# Mutations in a minibinder against a NUDIX hydrolase

The target is a NUDIX hydrolase from the Terrabacteria group, or possibly one domain of it.

Target sequence: MNTHCSYCGTAFAPDQPWPRACADCGNTSYRNPLPVAVILLPVDEGLLVQRRDIEPRRGELALPGGFIEVGESWQEAAVRELREETGVRTDVAGVRLFDALSAPDGTVLIFGLAAWTPSTALPPVAATAEATEFLVIDQAQELAFPLHTQVVARYFNGG

Starting binder sequence: MSYEEYLNMTSAERRQAHQQQEQQEEQWFNAQLQKAIDLKKAGKNAEADAVVVEILEATNTMLVEQVGKFMKALREFKRKYQ

Here is the predicted structure of the unmutated complex.
């Protein structure tokens, strides 16, 4: 994918540094970190998590989240991913920035804190394409991804 | 505080306003939690539950770094007085 000029299709040298100037058309191609939105949804006195049903880390718990698409805000992406992965809905307007972190692979994760939701307002638990269930955790614990674990620990420990 | 006031503040002034809001939120939370405790001790469980819901809804406008510790305190309250 990143081996050819995005404008004219001419191949780049395999080790050409980024950003890449095209020898044929003169345009510059860029490679940007991938943006991910992740949501912390307070439910009663805990946080909503999901049990993954896709690789990597199938069967482990994670916060809902996914890539931010062109044409939506990071808050919209967080809410959309929550709905798609768990069926749970929340108002985009209630999502506040909680933390932003970079993963070692260059991914940028934006963690949003959603408005508190009573457990009685949640839909029945149902599997989705990406998760077998959602549940509420009431204390810090290890999750599928180290940055999720870090953010959840920060949330539960007040810091 | 208005958006205009925030934009005209120095970094030090913003830190002070943040600390003041933090302190005000903690004072309010402690007072409401004590109210819920008093209601539980008086056997007024439904009224205590209503105070807890009021606290939870209020977290929607609180400083985000405060929400987790208030939730922790509410979990401890629920465990002790249920």
């Amino acid at each position: 994918m990143n081996t050819h000029c995005s404008y004219c299709g001419t191949a780049f040298a395999p080790d050409q540094p980024w950003p890449r100037a095209c020898a044929d058309c003169g345009n510059t191609s860029y490679r940007n970190p991938l943006p991910v939105a992740v949501i912390l949804l307070p439910v009663d006195e805990g946080l909503l998590v999901q049990r993954r049903d896709i690789e990597p880390r199938r069967g482990e718990l994670a916060l809902p989240g996914g890539f931010i698409e062109v044409g939506e805000s990071w808050q919209e992406a967080a809410v959309r991913e929550l709905r798609e992965e768990t069926g749970v809905r929340t108002d985009v307007a209630g999502v506040r920035l909680f933390d932003a972190l970079s993963a070692p692979d260059g991914t940028v994760l934006i963690f949003g804190l959603a408005a508190w939701t009573p457990s009685t307002a949640l839909p029945p638990v149902a599997a989705t394409a990406e998760a077998t269930e959602f549940l509420v955790i009431d204390q810090a614990q290890e999750l599928a991804f180290p940055l999720h674990t870090q953010v959840v620990a920060r949330y539960f420990n007040g810091g | 505080m208005s958006y205009e006031e925030y934009l005209n503040m120095t970094s030090a002034e913003r830190r002070q306003a943040h600390q003041q809001q933090e302190q005000q939120e903690e004072q309010w939370f402690n007072a409401q939690l004590q109210k819920a405790i008093d209601l539980k001790k008086a056997g007024k469980n439904a009224e205590a539950d209503a105070v807890v819901v009021e606290i939870l809804e209020a977290t929607n406008t609180m400083l985000v770094e405060q929400v987790g510790k208030f939730m922790k305190a509410l979990r401890e309250f629920k465990r002790k007085y249920q």

All structures and effects on binding described here come from computation rather than measurement.

1. The binder mutation M71L is predicted to impair binding severely compared with the starting design, which serves as the reference until a mutant betters it. M71, in helix 4, only grazes the target's P42, D44, E45, W116 and Y155, yet with leucine in its place the binder has no reliable position on the target. Such light contacts do not explain so large a loss, though a slender, flexible methionine may fit where a branched leucine cannot.

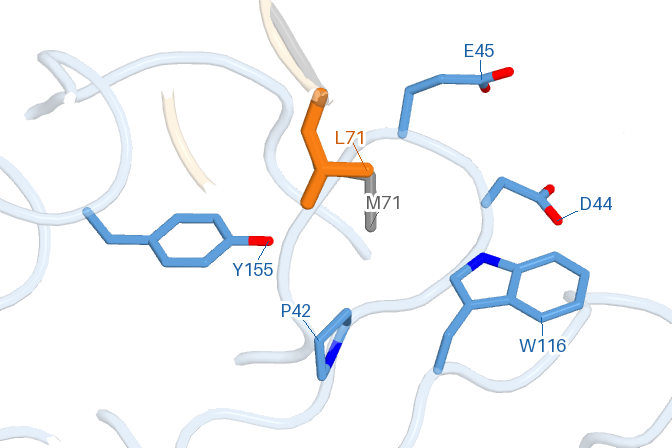
The binder's M71L mutation is shown near target P42, D44, E45, W116 and Y155, with the old side chain gray, the new one orange and the target's residues blue. Throughout, dashed lines are the polar contacts of just the one model drawn; the text follows the consensus of the predictions, so the two can differ.

2. L74P, also in binder helix 4, is predicted to impair binding greatly. The leucine makes only glancing contact with target E45, and the proline mutant yields no dependable model of the complex. Proline lacks the amide hydrogen that a residue within a helix donates, so distortion of helix 4 is a likelier cause than the missing contact.

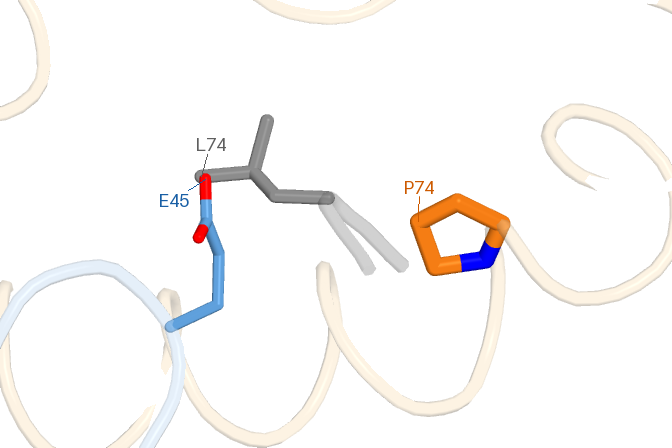
The binder's L74P mutation is shown with target E45.

3. In binder helix 3, N60I is predicted to impair binding sharply. N60 hydrogen-bonds through its backbone to target R96, rests against A115 and forms a hydrogen bond to the backbone of W116. With isoleucine, the binder cannot be placed with confidence. A hydrocarbon side chain cannot replace the bond to W116, and it may leave that part of the target's backbone covered but without a polar partner.

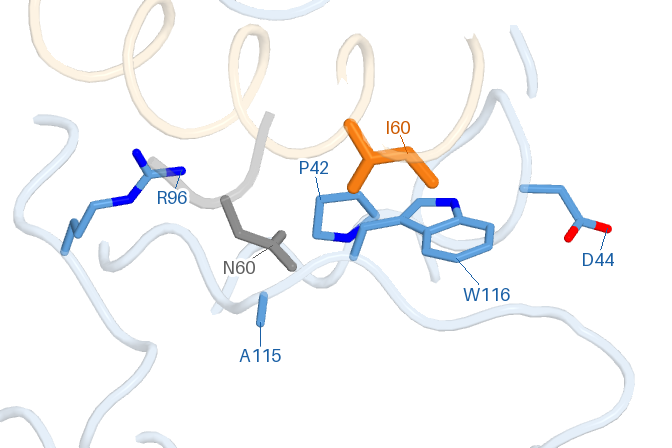
The binder's N60I mutation is shown among target P42, D44, R96, A115 and W116.

4. The mutant carrying R75M in helix 4 has far weaker predicted binding than the reference. The binder's arginine hydrogen-bonds to the backbone of target E45 and D138, and lies against both residues and F156. The mutant has no well-defined binding mode. Methionine keeps a long, flexible chain but has no side-chain hydrogen-bond donor, which suggests that packing alone is insufficient here.

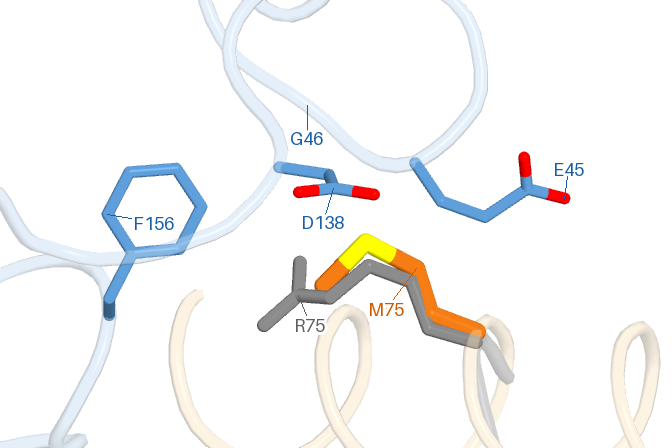
The binder's R75M mutation is shown with target E45, G46, D138 and F156.

5. G68A adds a methyl group to binder helix 4 and is predicted to improve binding greatly. Where glycine only brushes target Y155 and F156, alanine sits against Y155 and G158. Its neighbors engage too: binder K69 forms a backbone-to-backbone hydrogen bond with target G158, binder K72 bonds to the backbone of target N157, and binder M71 settles against Y155, although binder V67 loses its contact with that tyrosine. The methyl group probably fills a small gap, and alanine's strong helix preference may steady the whole segment. This mutant becomes the reference.

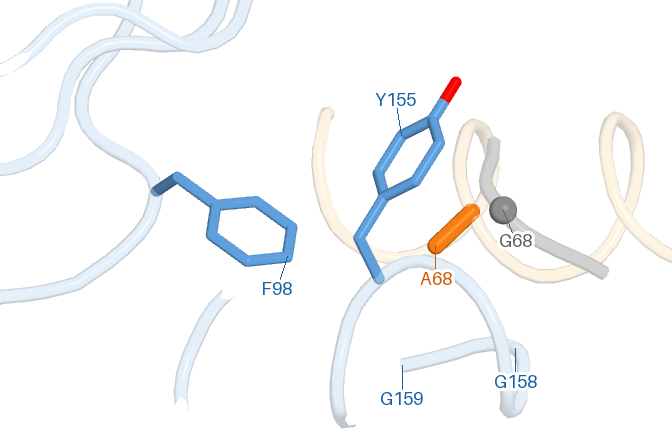
The binder's G68A mutation is shown beside target F98, Y155, G158 and G159.

6. Made in the new reference, R75L is predicted to impair binding severely. At this stage the helix 4 arginine lies against target E45 and F156 and hydrogen-bonds to the backbone of each. With leucine, no trustworthy arrangement of the complex emerges. As with methionine, the likely fault is a nonpolar side chain facing backbone carbonyl groups that call for a donor.

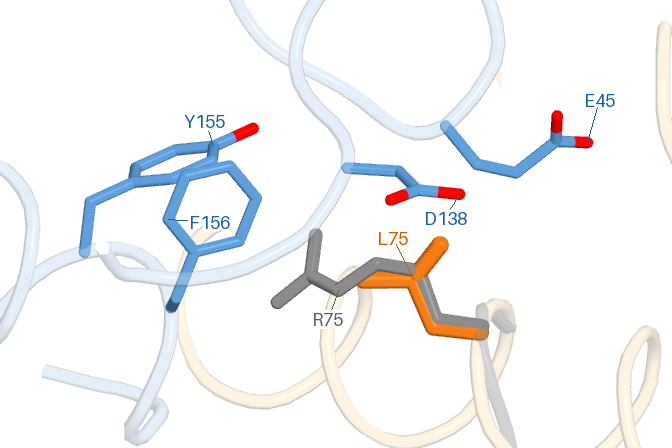
The binder's R75L mutation is shown with target E45, D138, Y155 and F156.

7. Together, V53M and T59L in binder helix 3 are predicted to impair binding by a wide margin. Methionine makes fuller contact with target W116 than valine does, and position 59 keeps its backbone hydrogen bond to target R96. The losses lie elsewhere: binder E57 leaves W116, and binder K69 loses its backbone bond with target G158. The larger methionine may displace E57 from the tryptophan, but the effects of the two mutations cannot be separated. Neither is kept.

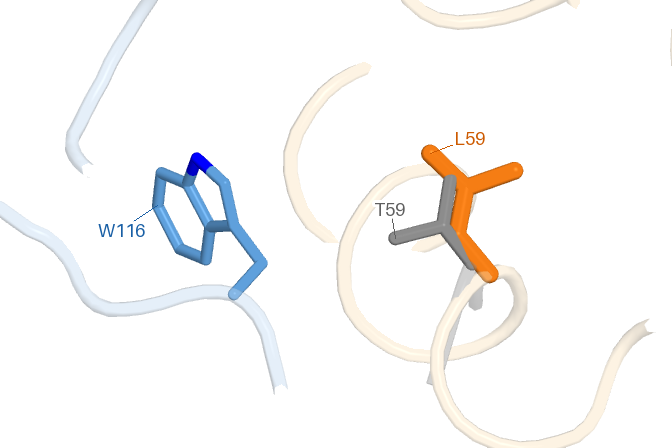
The binder's T59L mutation is shown with target W116.

8. Shortening the helix 4 side chain with R75A is predicted to impair binding heavily. Alanine cannot make the arginine's hydrogen bonds to the backbone of target E45 and F156, and the binder's placement becomes uncertain. Since a small residue also fares badly, the results with methionine and leucine probably reflect the absence of arginine more than any crowding by its replacement.

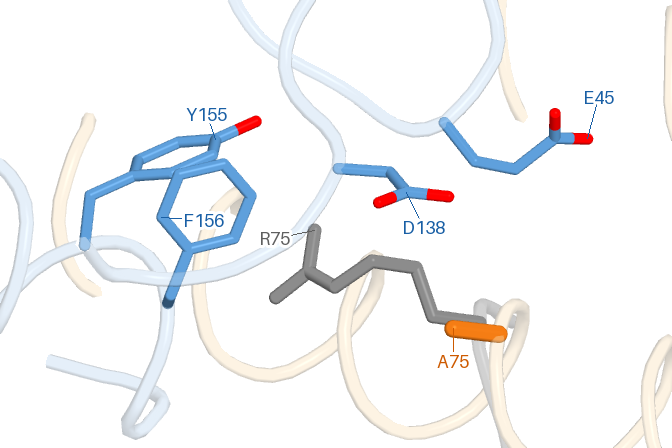
The binder's R75A mutation is shown with target E45, D138, Y155 and F156.

9. With A68R in binder helix 4, predicted binding is strongly impaired. Arginine keeps the alanine's contacts with target Y155 and G158, reaches F98 and R154, and hydrogen-bonds to the R154 backbone. However, binder K69 loses its backbone bond with G158, and binder M71 gives up target W116 and Y155 for E45. The bulky side chain seems to gain its own contacts at the cost of the helix's close fit. The reference retains alanine.

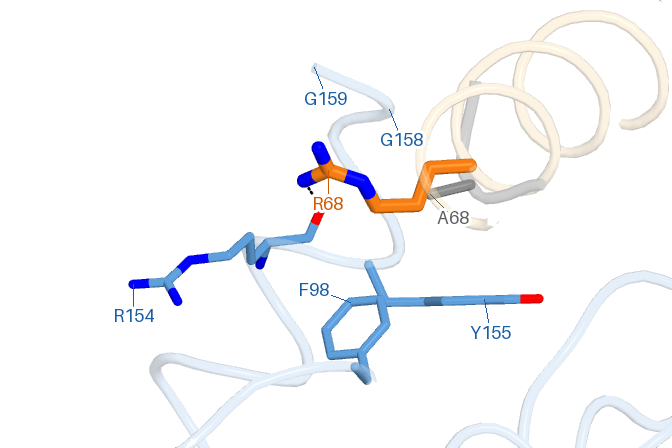
The binder's A68R mutation is shown among target F98, R154, Y155, G158 and G159.

10. The paired mutations V64P and E65D, at the start of binder helix 4, are predicted to improve binding. Valine touches target R96 and F98, whereas proline rests on F98 alone. E65 has no lasting partner on the target, but the shorter aspartate forms a salt bridge with R154. Binder M71 also trades contact with target W116 for E45. The salt bridge is a plausible source of the gain, and proline is generally easier to accommodate in a helix's first turn than at an internal site such as 74, but neither mutation is tested alone. Both join G68A in the reference.

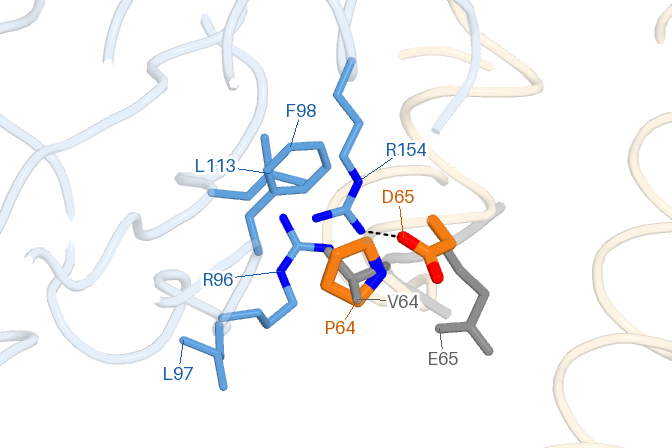
The binder's V64P and E65D mutations are shown with target R96, L97, F98, L113 and R154.

11. R75K, which preserves the positive charge in binder helix 4, is predicted to impair binding severely. The arginine's bonds to the backbone of target E45 and F156 give way to a complex that cannot be modelled reliably. Charge alone therefore appears insufficient. Arginine's flat guanidinium group can span separate carbonyl oxygens in a way that the shorter lysine, with its single amino group, may be unable to match.

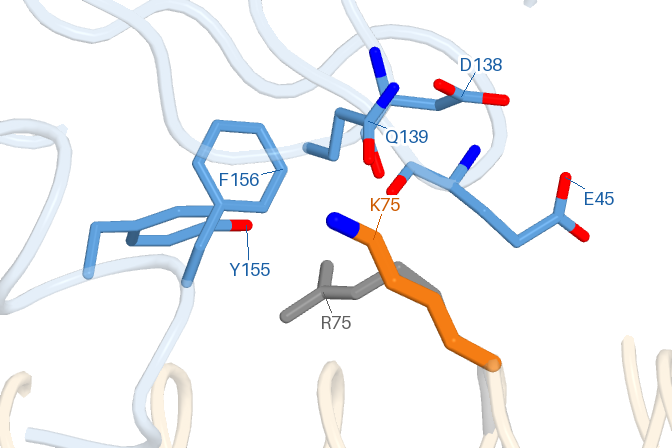
The binder's R75K mutation is shown with target E45, D138, Q139, Y155 and F156.

12. Introducing T59R into binder helix 3 is predicted to impair binding greatly. T59 hydrogen-bonds to target R96 through its backbone, which arginine could in principle also do, yet the mutant finds no convincing position on the target. The contacts do not explain this. Both mutants with a larger residue at 59 fare badly, hinting at limited room, though the leucine case is confounded by V53M.

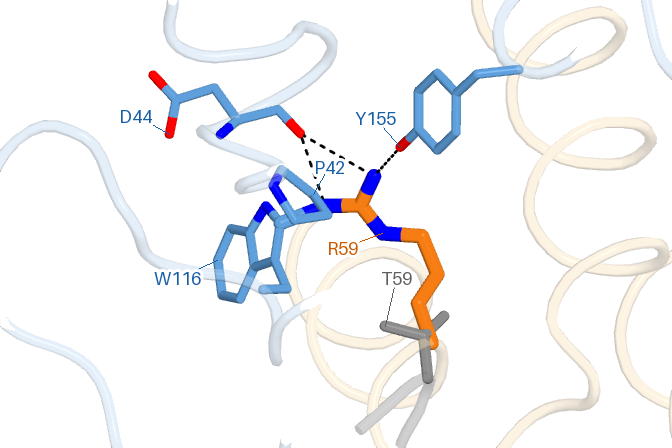
The binder's T59R mutation is shown with target P42, D44, W116 and Y155.

13. L56K, in binder helix 3, is predicted to improve binding. Leucine lies against target W116; lysine preserves that contact and also reaches target E45, with which it forms a salt bridge, while binder M71 loses its contact with E45. Lysine seems to suit a site where an aromatic ring adjoins an acid, because its methylene groups can cover the ring while its charged tip meets the carboxylate. The mutation is added to the reference.

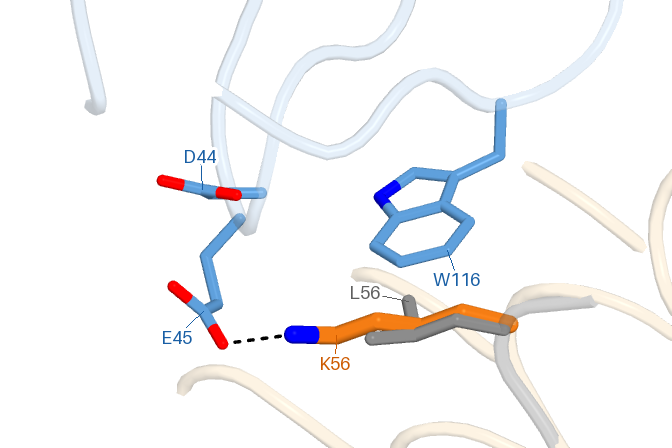
The binder's L56K mutation is shown beside target D44, E45 and W116.

14. At the next position in helix 3, E57Q leaves predicted binding essentially unchanged. Glutamate and glutamine both rest against target W116. They are similar in size and shape, so the contact appears to depend little on the negative charge. The reference keeps E57.

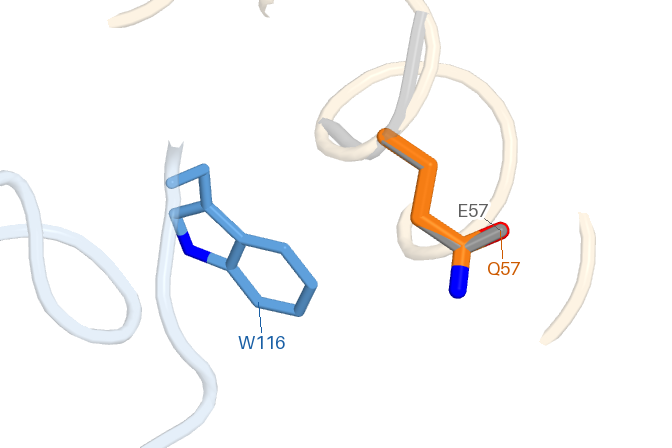
The binder's E57Q mutation is shown with target W116.

15. In binder helix 4, A68Q is predicted to impair binding. The reference's alanine nestles against target F98, Y155 and G158. Glutamine keeps the contact with Y155 and hydrogen-bonds to the G158 backbone, and binder P64 gains contact with target L113. In exchange, binder M71 leaves Y155, and binder K72 loses both its packing and its hydrogen bond with target N157. As with arginine, a longer side chain at 68 seems to unseat its neighbors, and alanine is retained.

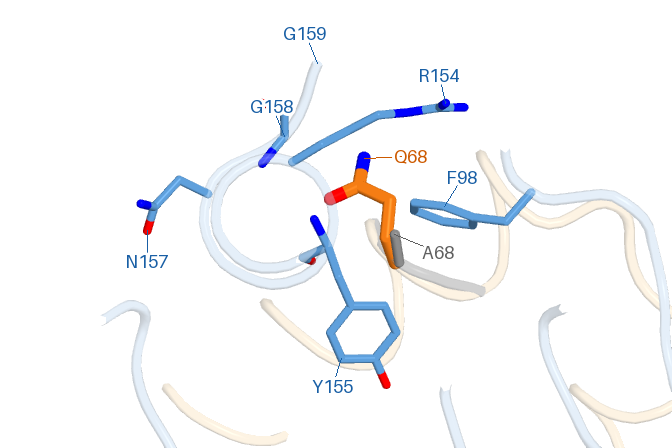
The binder's A68Q mutation is shown among target F98, R154, Y155, N157, G158 and G159.

The best design overall is mutant 13, which carries L56K, V64P, E65D and G68A. It is predicted to bind far better than the starting design, and its interface is modelled with confidence.

Final binder sequence: MSYEEYLNMTSAERRQAHQQQEQQEEQWFNAQLQKAIDLKKAGKNAEADAVVVEIKEATNTMLPDQVAKFMKALREFKRKYQ

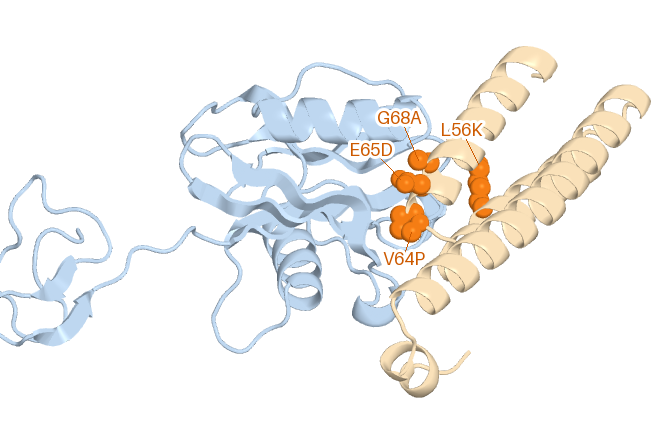
The whole final complex is shown with the target pale blue, the binder pale orange and the side chains that differ from the start as orange spheres.

The predictions favor a binder that covers the target's aromatic residues F98, W116 and Y155 while hydrogen-bonding to nearby stretches of its backbone. From binder helix 3, V53, K56 and E57 gather around W116. Lysine is preferred to leucine at 56, where it also pairs with target E45, while glutamate and glutamine serve about equally at 57. Position 60 favors asparagine, which can bond to the W116 backbone, and the backbones of binder T59, N60 and M62 engage target R96.

In binder helix 4, the predictions favor proline and aspartate together at 64 and 65, facing target F98 and R154. Alanine is the best residue tried at 68, apparently large enough to meet Y155 and G158 yet small enough to let binder M71 lie on Y155. Binder V67 touches target L113, K72 bonds to the backbone of target N157, and K78 forms a salt bridge with target E45. At 75, arginine links the backbones of target E45 and F156, and none of methionine, leucine, alanine or lysine can stand in for it.

The same predictions argue against glycine or a long side chain at binder position 68, isoleucine at 60, leucine at 71, proline at 74, arginine at 59, and the combination of V53M with T59L. Extra contacts at a mutated position are a poor guide by themselves, since against this target they often come at the expense of contacts made by neighboring residues.